# A minibinder against a Nitrobacter MIP18 family-like protein

The target is a MIP18 family-like domain-containing protein from Nitrobacter.

Target sequence: MMDDANIAGTESVSPVGADAADAVNRPPSIPTDEMERMGEGIVGALKTVYDPEIPADLYELGLIYKIIIDDDRMVNIEMTLTSPACPSAAELPGQVKNAVAGVSGVRDAKVAIVWEPPWDPSRMSDEARTVLNMW

Starting binder: SKRLRFYPRIRYDEEDKTYMVFVRGSLYNDDGELLKRVAYIDANPNMNSREVAIEAVREFVKWMMEYFGVEALVIDLDGFDDDAVFVFDLPN

Modelled complex:
């Protein structure tokens, strides 16, 4: 038995046509297939950025918390660090920005360091966790 | 009151052998005019089953509703298809 969404017990499908409204007052919608390719490109770019303390890329470490793409193709990244005291903390956001800004379809990237929720090793890929634990 | 429309999509990434979640949201005014759109991508190395991906959709939906001031709700997304659309009226 599936449970229902519960805002006063009602969930509905809207009749509003998003494409028609978009054409008049905003930049054109990014096509769905392009959005998906951008997402794949952004993940690939994040895998090229390595943590200087841990021999793994930031994506495999689970340091990337949010990827938001705006209508103007600005990409906003929220990421964290394995330690607030890491000396390379000042350099990693710039590396992430440069990597993501190079993705086809992306206009530019902004990166914010966040501390909530706190990072812990369970966010790493199984492969990264195995390599680091075997040290 | 404003209206929030969003739809999630779950996709398998063959290179990573993990799922990626795409959620697009659109905010409209009372006249049906589009005010804002955003796309959210959730991808991480532990999204290795569709059930985990559905949980990620649920968490992003909660984030989006809180961001836009929608009352908290519980959504059961088990078995949703990729062309589902969710629409909520936002309080004044």
């Amino acid at each position: 038995m599936m449970d229902d969404a519960n805002i006063a017990g009602t969930e509905s499908v809207s009749p509003v046509g998003a494409d028609a409204a978009d054409a008049v007052n905003r930049p054109p919608s990014i096509p769905t297939d392009e959005m998906e390719r951008m997402g794949e490109g952004i993940v690939g770019a994040l895998k090229t950025v390595y943590d200087p303390e841990i021999p793994a890329d930031l994506y495999e470490l689970g340091l990337i918390y949010k990827i938001i793409i705006d209508d103007d193709r600005m990409v906003n990244i929220e990421m964290t660090l394995t330690s607030p005291a890491c000396p390379s903390a000042a350099e990693l956001p710039g590396q992430v920005k440069n990597a993501v800004a190079g993705v086809s379809g992306v206009r530019d990237a902004k990166v914010a360091i966040v501390w909530e929720p706190p990072w812990d090793p369970s966010r790493m890929s199984d492969e990264a966790r195995t390599v680091l634990n075997m040290w | 009151s404003k209206r929030l429309r969003f739809y999630p999509r779950i996709r398998y990434d063959e290179e990573d052998k993990t799922y990626m979640v795409f959620v697009r949201g659109s905010l409209y005014n009372d006249d049906g005019e589009l005010l804002k759109r955003v796309a959210y991508i959730d991808a991480n190395p532990n999204m290795n089953s569709r059930e985990v991906a559905i949980e990620a959709v649920r968490e992003f939906v909660k984030w989006m509703m809180e961001y836009f001031g929608v009352e908290a709700l519980v959504i059961d997304l088990d078995g949703f298809d990729d062309d589902a659309v969710f629409v909520f009226d936002l309080p004044n």

All structures and outcomes described here are computed predictions, unverified by measurement.

## The binder's P45 loop and first strand

As long as P45Y/D76H/V87Q is included, the binder is predicted to fall far short of the starting design, which remains the current lead. Y45 keeps proline's contacts with target Y59, E60 and S125, but neighboring binder residues N44 and N46 lose hydrogen bonds to target Y59 and R123. Proline's rigid ring may shape this loop, though the other swaps could also contribute.

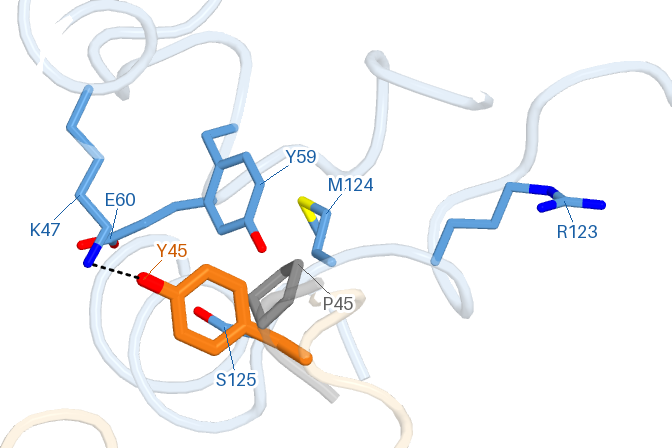
P45Y near target Y59, E60 and S125, with the old side chain gray, the new one orange and target residues blue. Throughout, dashed lines are the polar contacts of just the one model drawn; the text follows the consensus of the predictions, so the two can differ.

F22H/P45R/A72S renders the binder less potent in the model. F22 lies against target M35 and E36, whereas the more polar histidine finds no lasting partner, and R45 only grazes target Y59. Either loss of packing could explain the decline.

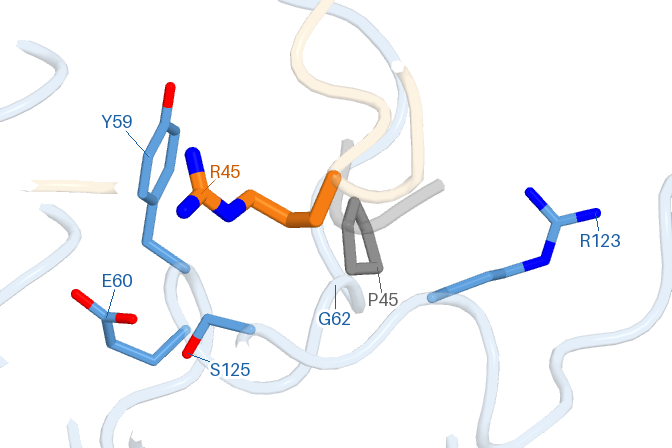
P45R near target Y59, E60 and S125, with the old binder laid onto the new pose.

For R9K/V74E, predicted affinity is about level, and the variant is set aside. Lysine preserves arginine's salt bridge to target E36 and also rests against that residue. Binder position 74 stays out of contact.

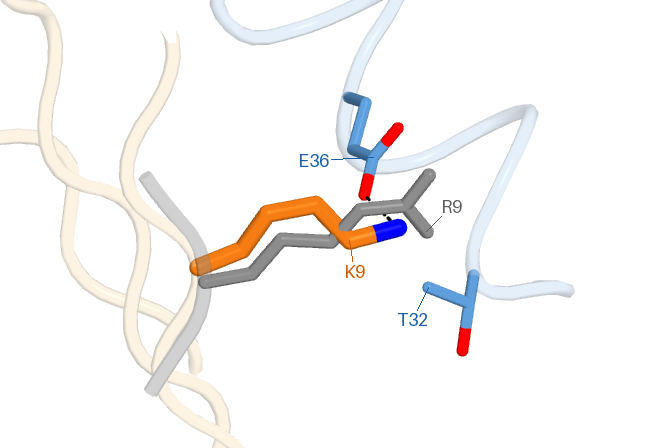
R9K beside target T32 and E36.

With R9K/V85T included, the binder is expected to outbind the current lead, and takes its place. K9 again pairs with target E36, while T85 gains a contact with target V13. The difference from the previous variant could reflect a benefit of T85 or the absence of E74.

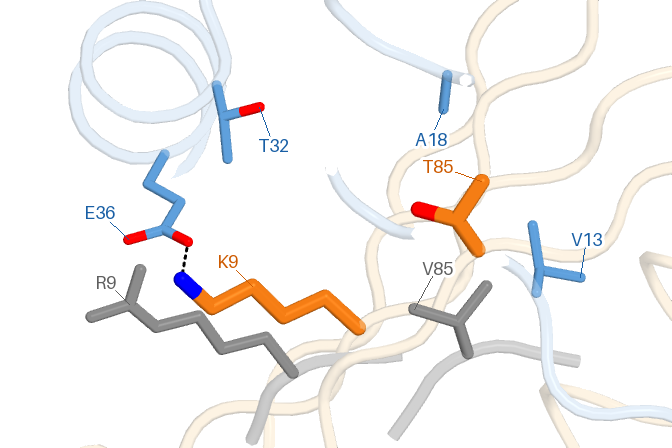
R9K and V85T with target V13, A18, T32 and E36.

## The binder's sheet and its periphery

L73T/D89N lowers the binder's predicted potency. Neither position holds a stable target contact before or after. The pose shifts and binder L34 leaves target R26, but the swapped residues' contacts offer no explanation.

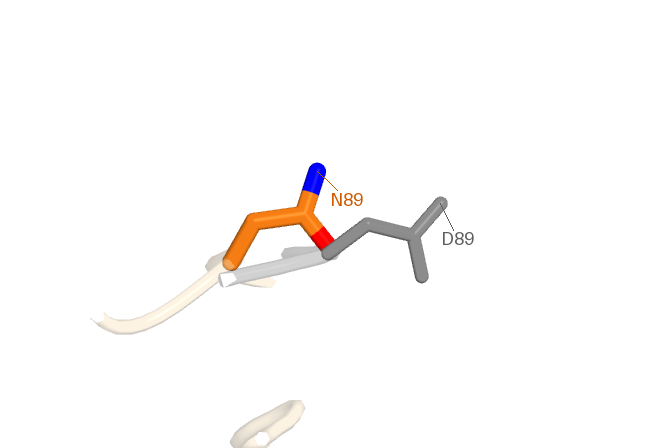
D89N, with the old binder laid onto the new pose and no target residue close enough to draw.

For V38M/Y40W/F86N, computed affinity is essentially flat, so the current lead stays. The longer M38 reaches target I68, while W40 loosens tyrosine's contact with target K66. Gains and losses along this strand may cancel.

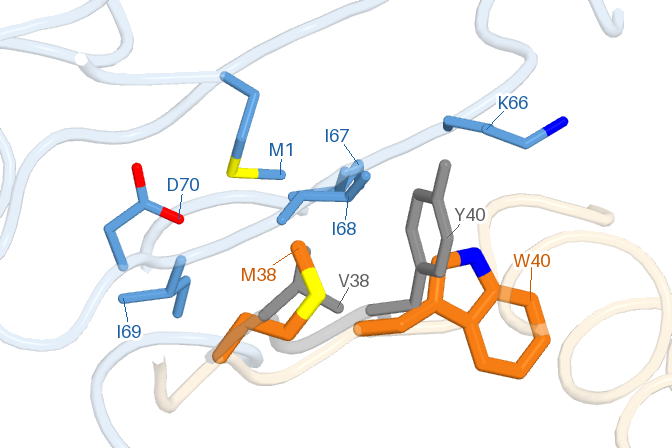
Y40W and V38M along target K66 to D70, with the old binder laid onto the new pose.

As long as it carries F22Y/L34F/P91I, the binder is expected to underperform the current lead. Y22 still covers target M35 and E36, and position 34 trades target R26 for P27. Binder R11 loses its salt bridge to target E40, a possible cost that cannot be assigned to one swap.

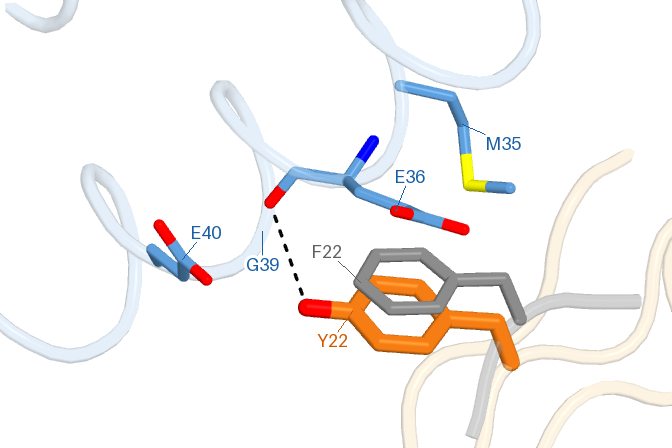
F22Y beside target M35, E36, G39 and E40.

F22L/I41V leaves predicted potency about unchanged and is not kept. The smaller L22 retains target M35 but releases E36. V41 preserves the backbone hydrogen bond to target I67 and the packing against I67 and I69, and also meets G39. Together, these smaller hydrophobic residues appear adequate.

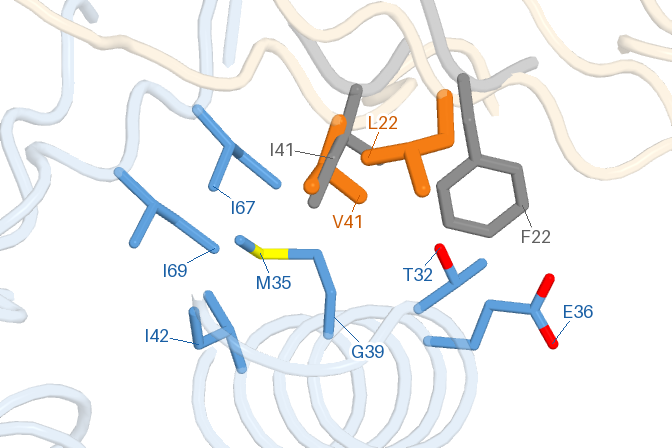
I41V and F22L with target M35, E36, G39, I67 and I69.

For R5L/T85E/P91A, modelled affinity is down. E85 gives up threonine's contact with target V13, perhaps because a carboxylate suits that nonpolar neighbor poorly. Binder positions 5 and 91 have no lasting partners, but indirect effects remain possible.

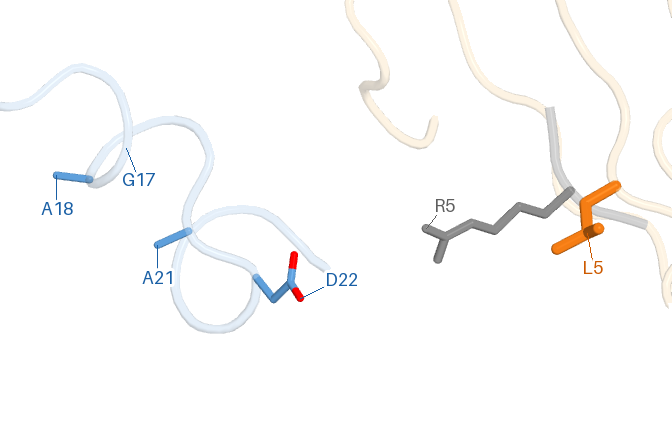
R5L with target G17, A18, A21 and D22.

## Around target T32 and D71

With R24E/L34Y/R37Q included, the binder is predicted to outbind the current lead, and all three swaps carry forward. E24 keeps a hydrogen bond to target T32 and adds packing there. Position 34 leaves target R26 to lie against P28, S29 and D71, hydrogen-bonding to D71.

Q37 gives up arginine's salt bridge with target D71 but bonds to that residue through its own backbone. It also hydrogen-bonds to the backbone of target I30 and touches M35. This close polar network may outweigh the lost charge pair, although no swap is tested alone.

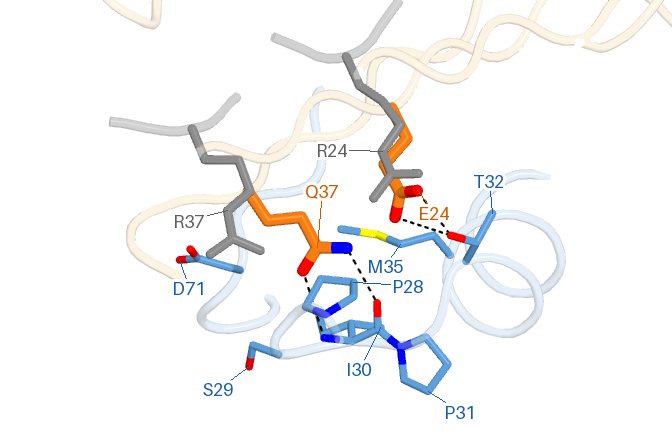
R37Q and R24E among target P28, I30, T32, M35 and D71.

L35F/Y40L/Y67R renders the binder far less potent in the model. Y40 spans target K66 and I68, whereas leucine reaches only K66. Binder Y28 and G32 also lose hydrogen bonds to target R26. Positions 35 and 67 hardly meet the target, so any cost there may arise within the binder's fold.

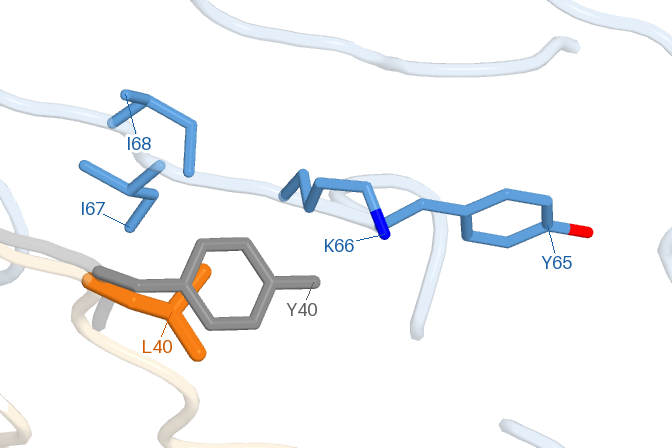
Y40L beside target K66, I67 and I68.

For E33R/Q37Y/P91F, predicted affinity is sharply down. Y37 keeps only packing against target D71, without glutamine's hydrogen bonds, and binder E24 separates from target T32. A bulky ring probably fits poorly where the slender amide sits, though the accompanying swaps may share the blame.

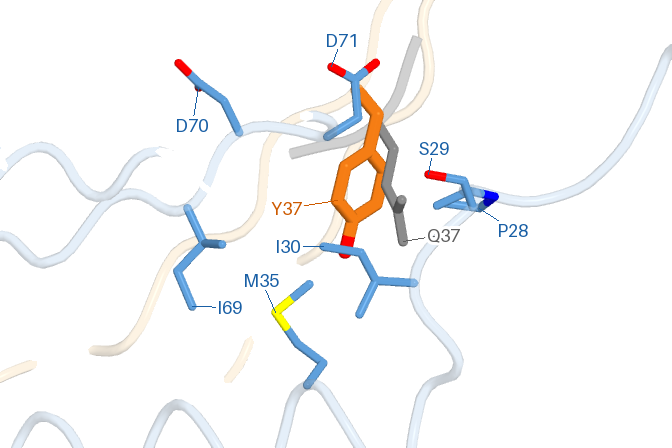
Q37Y among target P28, I30, M35 and D71.

As long as K36Y/V38E/A39V is present, the binder is expected to trail the current lead by a wide margin. V39 retains alanine's contact with target M35 and its backbone bond to I69, so the cause is not obvious. E38 puts a charge against nonpolar target I68 and near acidic D70, which may be unfavorable.

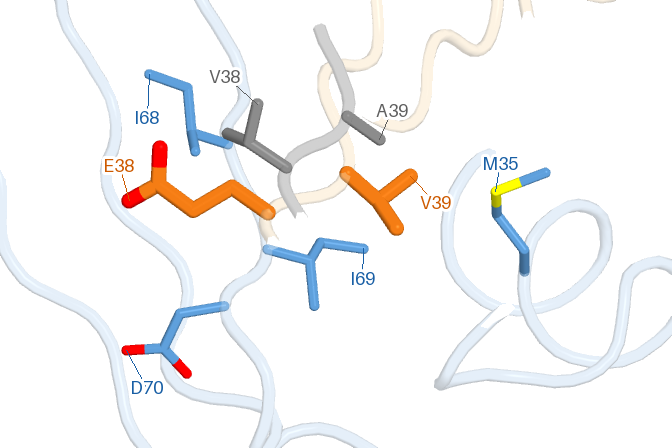
A39V and V38E with target M35, I68, I69 and D70.

E24A/E71W/A72R makes the binder a weaker predicted partner. Alanine cannot supply glutamate's side-chain hydrogen bond and merely brushes target T32, a plausible cause. Binder positions 71 and 72 also lose faint contacts with target T10 and G9.

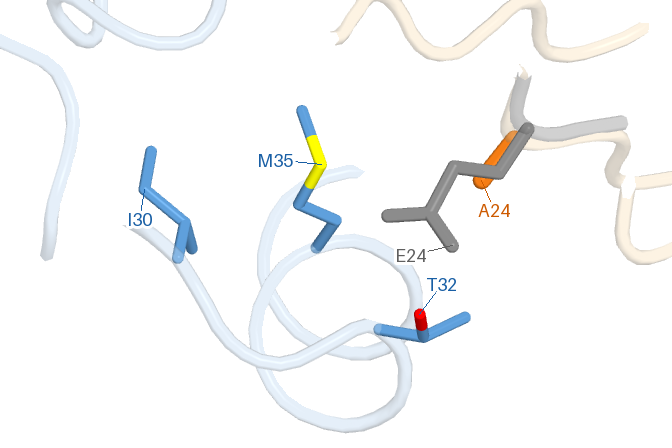
E24A near target I30, T32 and M35.

## The strand pairing at target I67

For G32T/I41V/L73F, computed affinity is far down, and the model cannot place the binder reliably, leaving the new contacts unknown. In the current lead, G32 makes a backbone hydrogen bond with target R26, and threonine may disfavor the loop shape that glycine allows. I41V is tolerated in an earlier variant, which casts more suspicion on the other swaps.

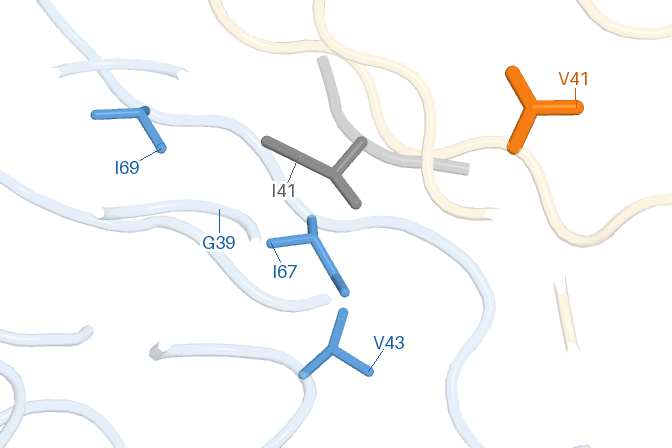
I41V near target G39, V43, I67 and I69, with the variant laid onto the earlier design's pose.

With P8I/I41K/E66R included, the binder is predicted to outbind the current lead and replaces it. K41 keeps the backbone bond to target I67 and the packing against G39 and I67, while exchanging I69 for V43. Lysine's long hydrocarbon stem can apparently serve as a hydrophobic surface here. Binder I8 and R66 make no lasting target contact, but could contribute through the fold or overall charge.

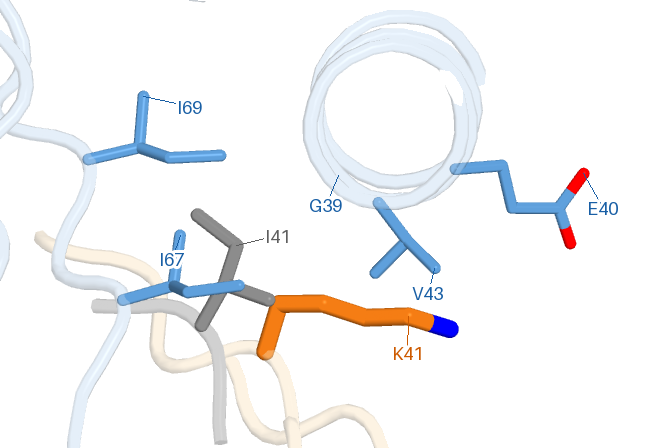
I41K among target G39, E40, V43, I67 and I69.

## The interface as a whole

The best design carries P8I/R9K/R24E/L34Y/R37Q/I41K/E66R/V85T. It is predicted to bind far better than the starting design, and its interface is modelled with confidence.

Final binder: SKRLRFYIKIRYDEEDKTYMVFVEGSLYNDDGEYLKQVAYKDANPNMNSREVAIEAVREFVKWMMRYFGVEALVIDLDGFDDDATFVFDLPN

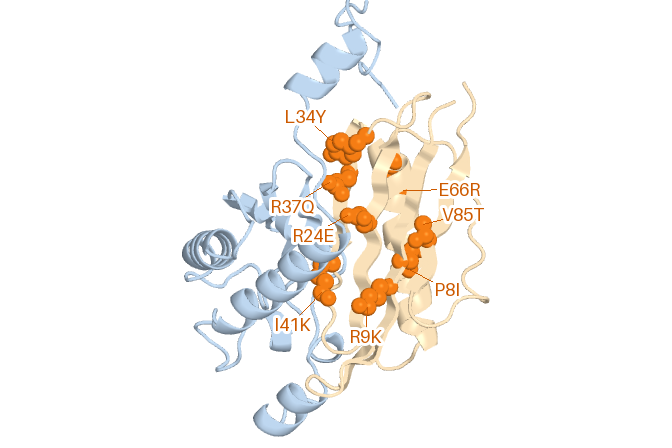
The final complex, with the target pale blue, the binder pale orange and side chains that differ from the start as orange spheres.

The predictions favor a binder strand that pairs with the target's own, through backbone bonds from positions 39 and 41 to target I69 and I67. Along it, the best design has a small alanine at 39, tyrosine at 40 across target K66 and I68, and a side chain with a hydrocarbon stem at 41. Nearby, a hydrophobic residue at binder position 22 covers target M35.

Around this center, the favored chemistry is largely polar. Binder Q37 and Y34 hydrogen-bond around target I30 and D71, and binder E24 bonds to target T32. Positive residues at binder positions 9 and 11 meet target E36 and E40, while binder D16 pairs with target K47.

The predictions argue against replacing the binder's P45 or G32, shrinking its residues at 24 or 40, or introducing histidine at 22, a ring at 37 or acids at 38 and 85. Each of these cautions is an inference from swaps made in groups.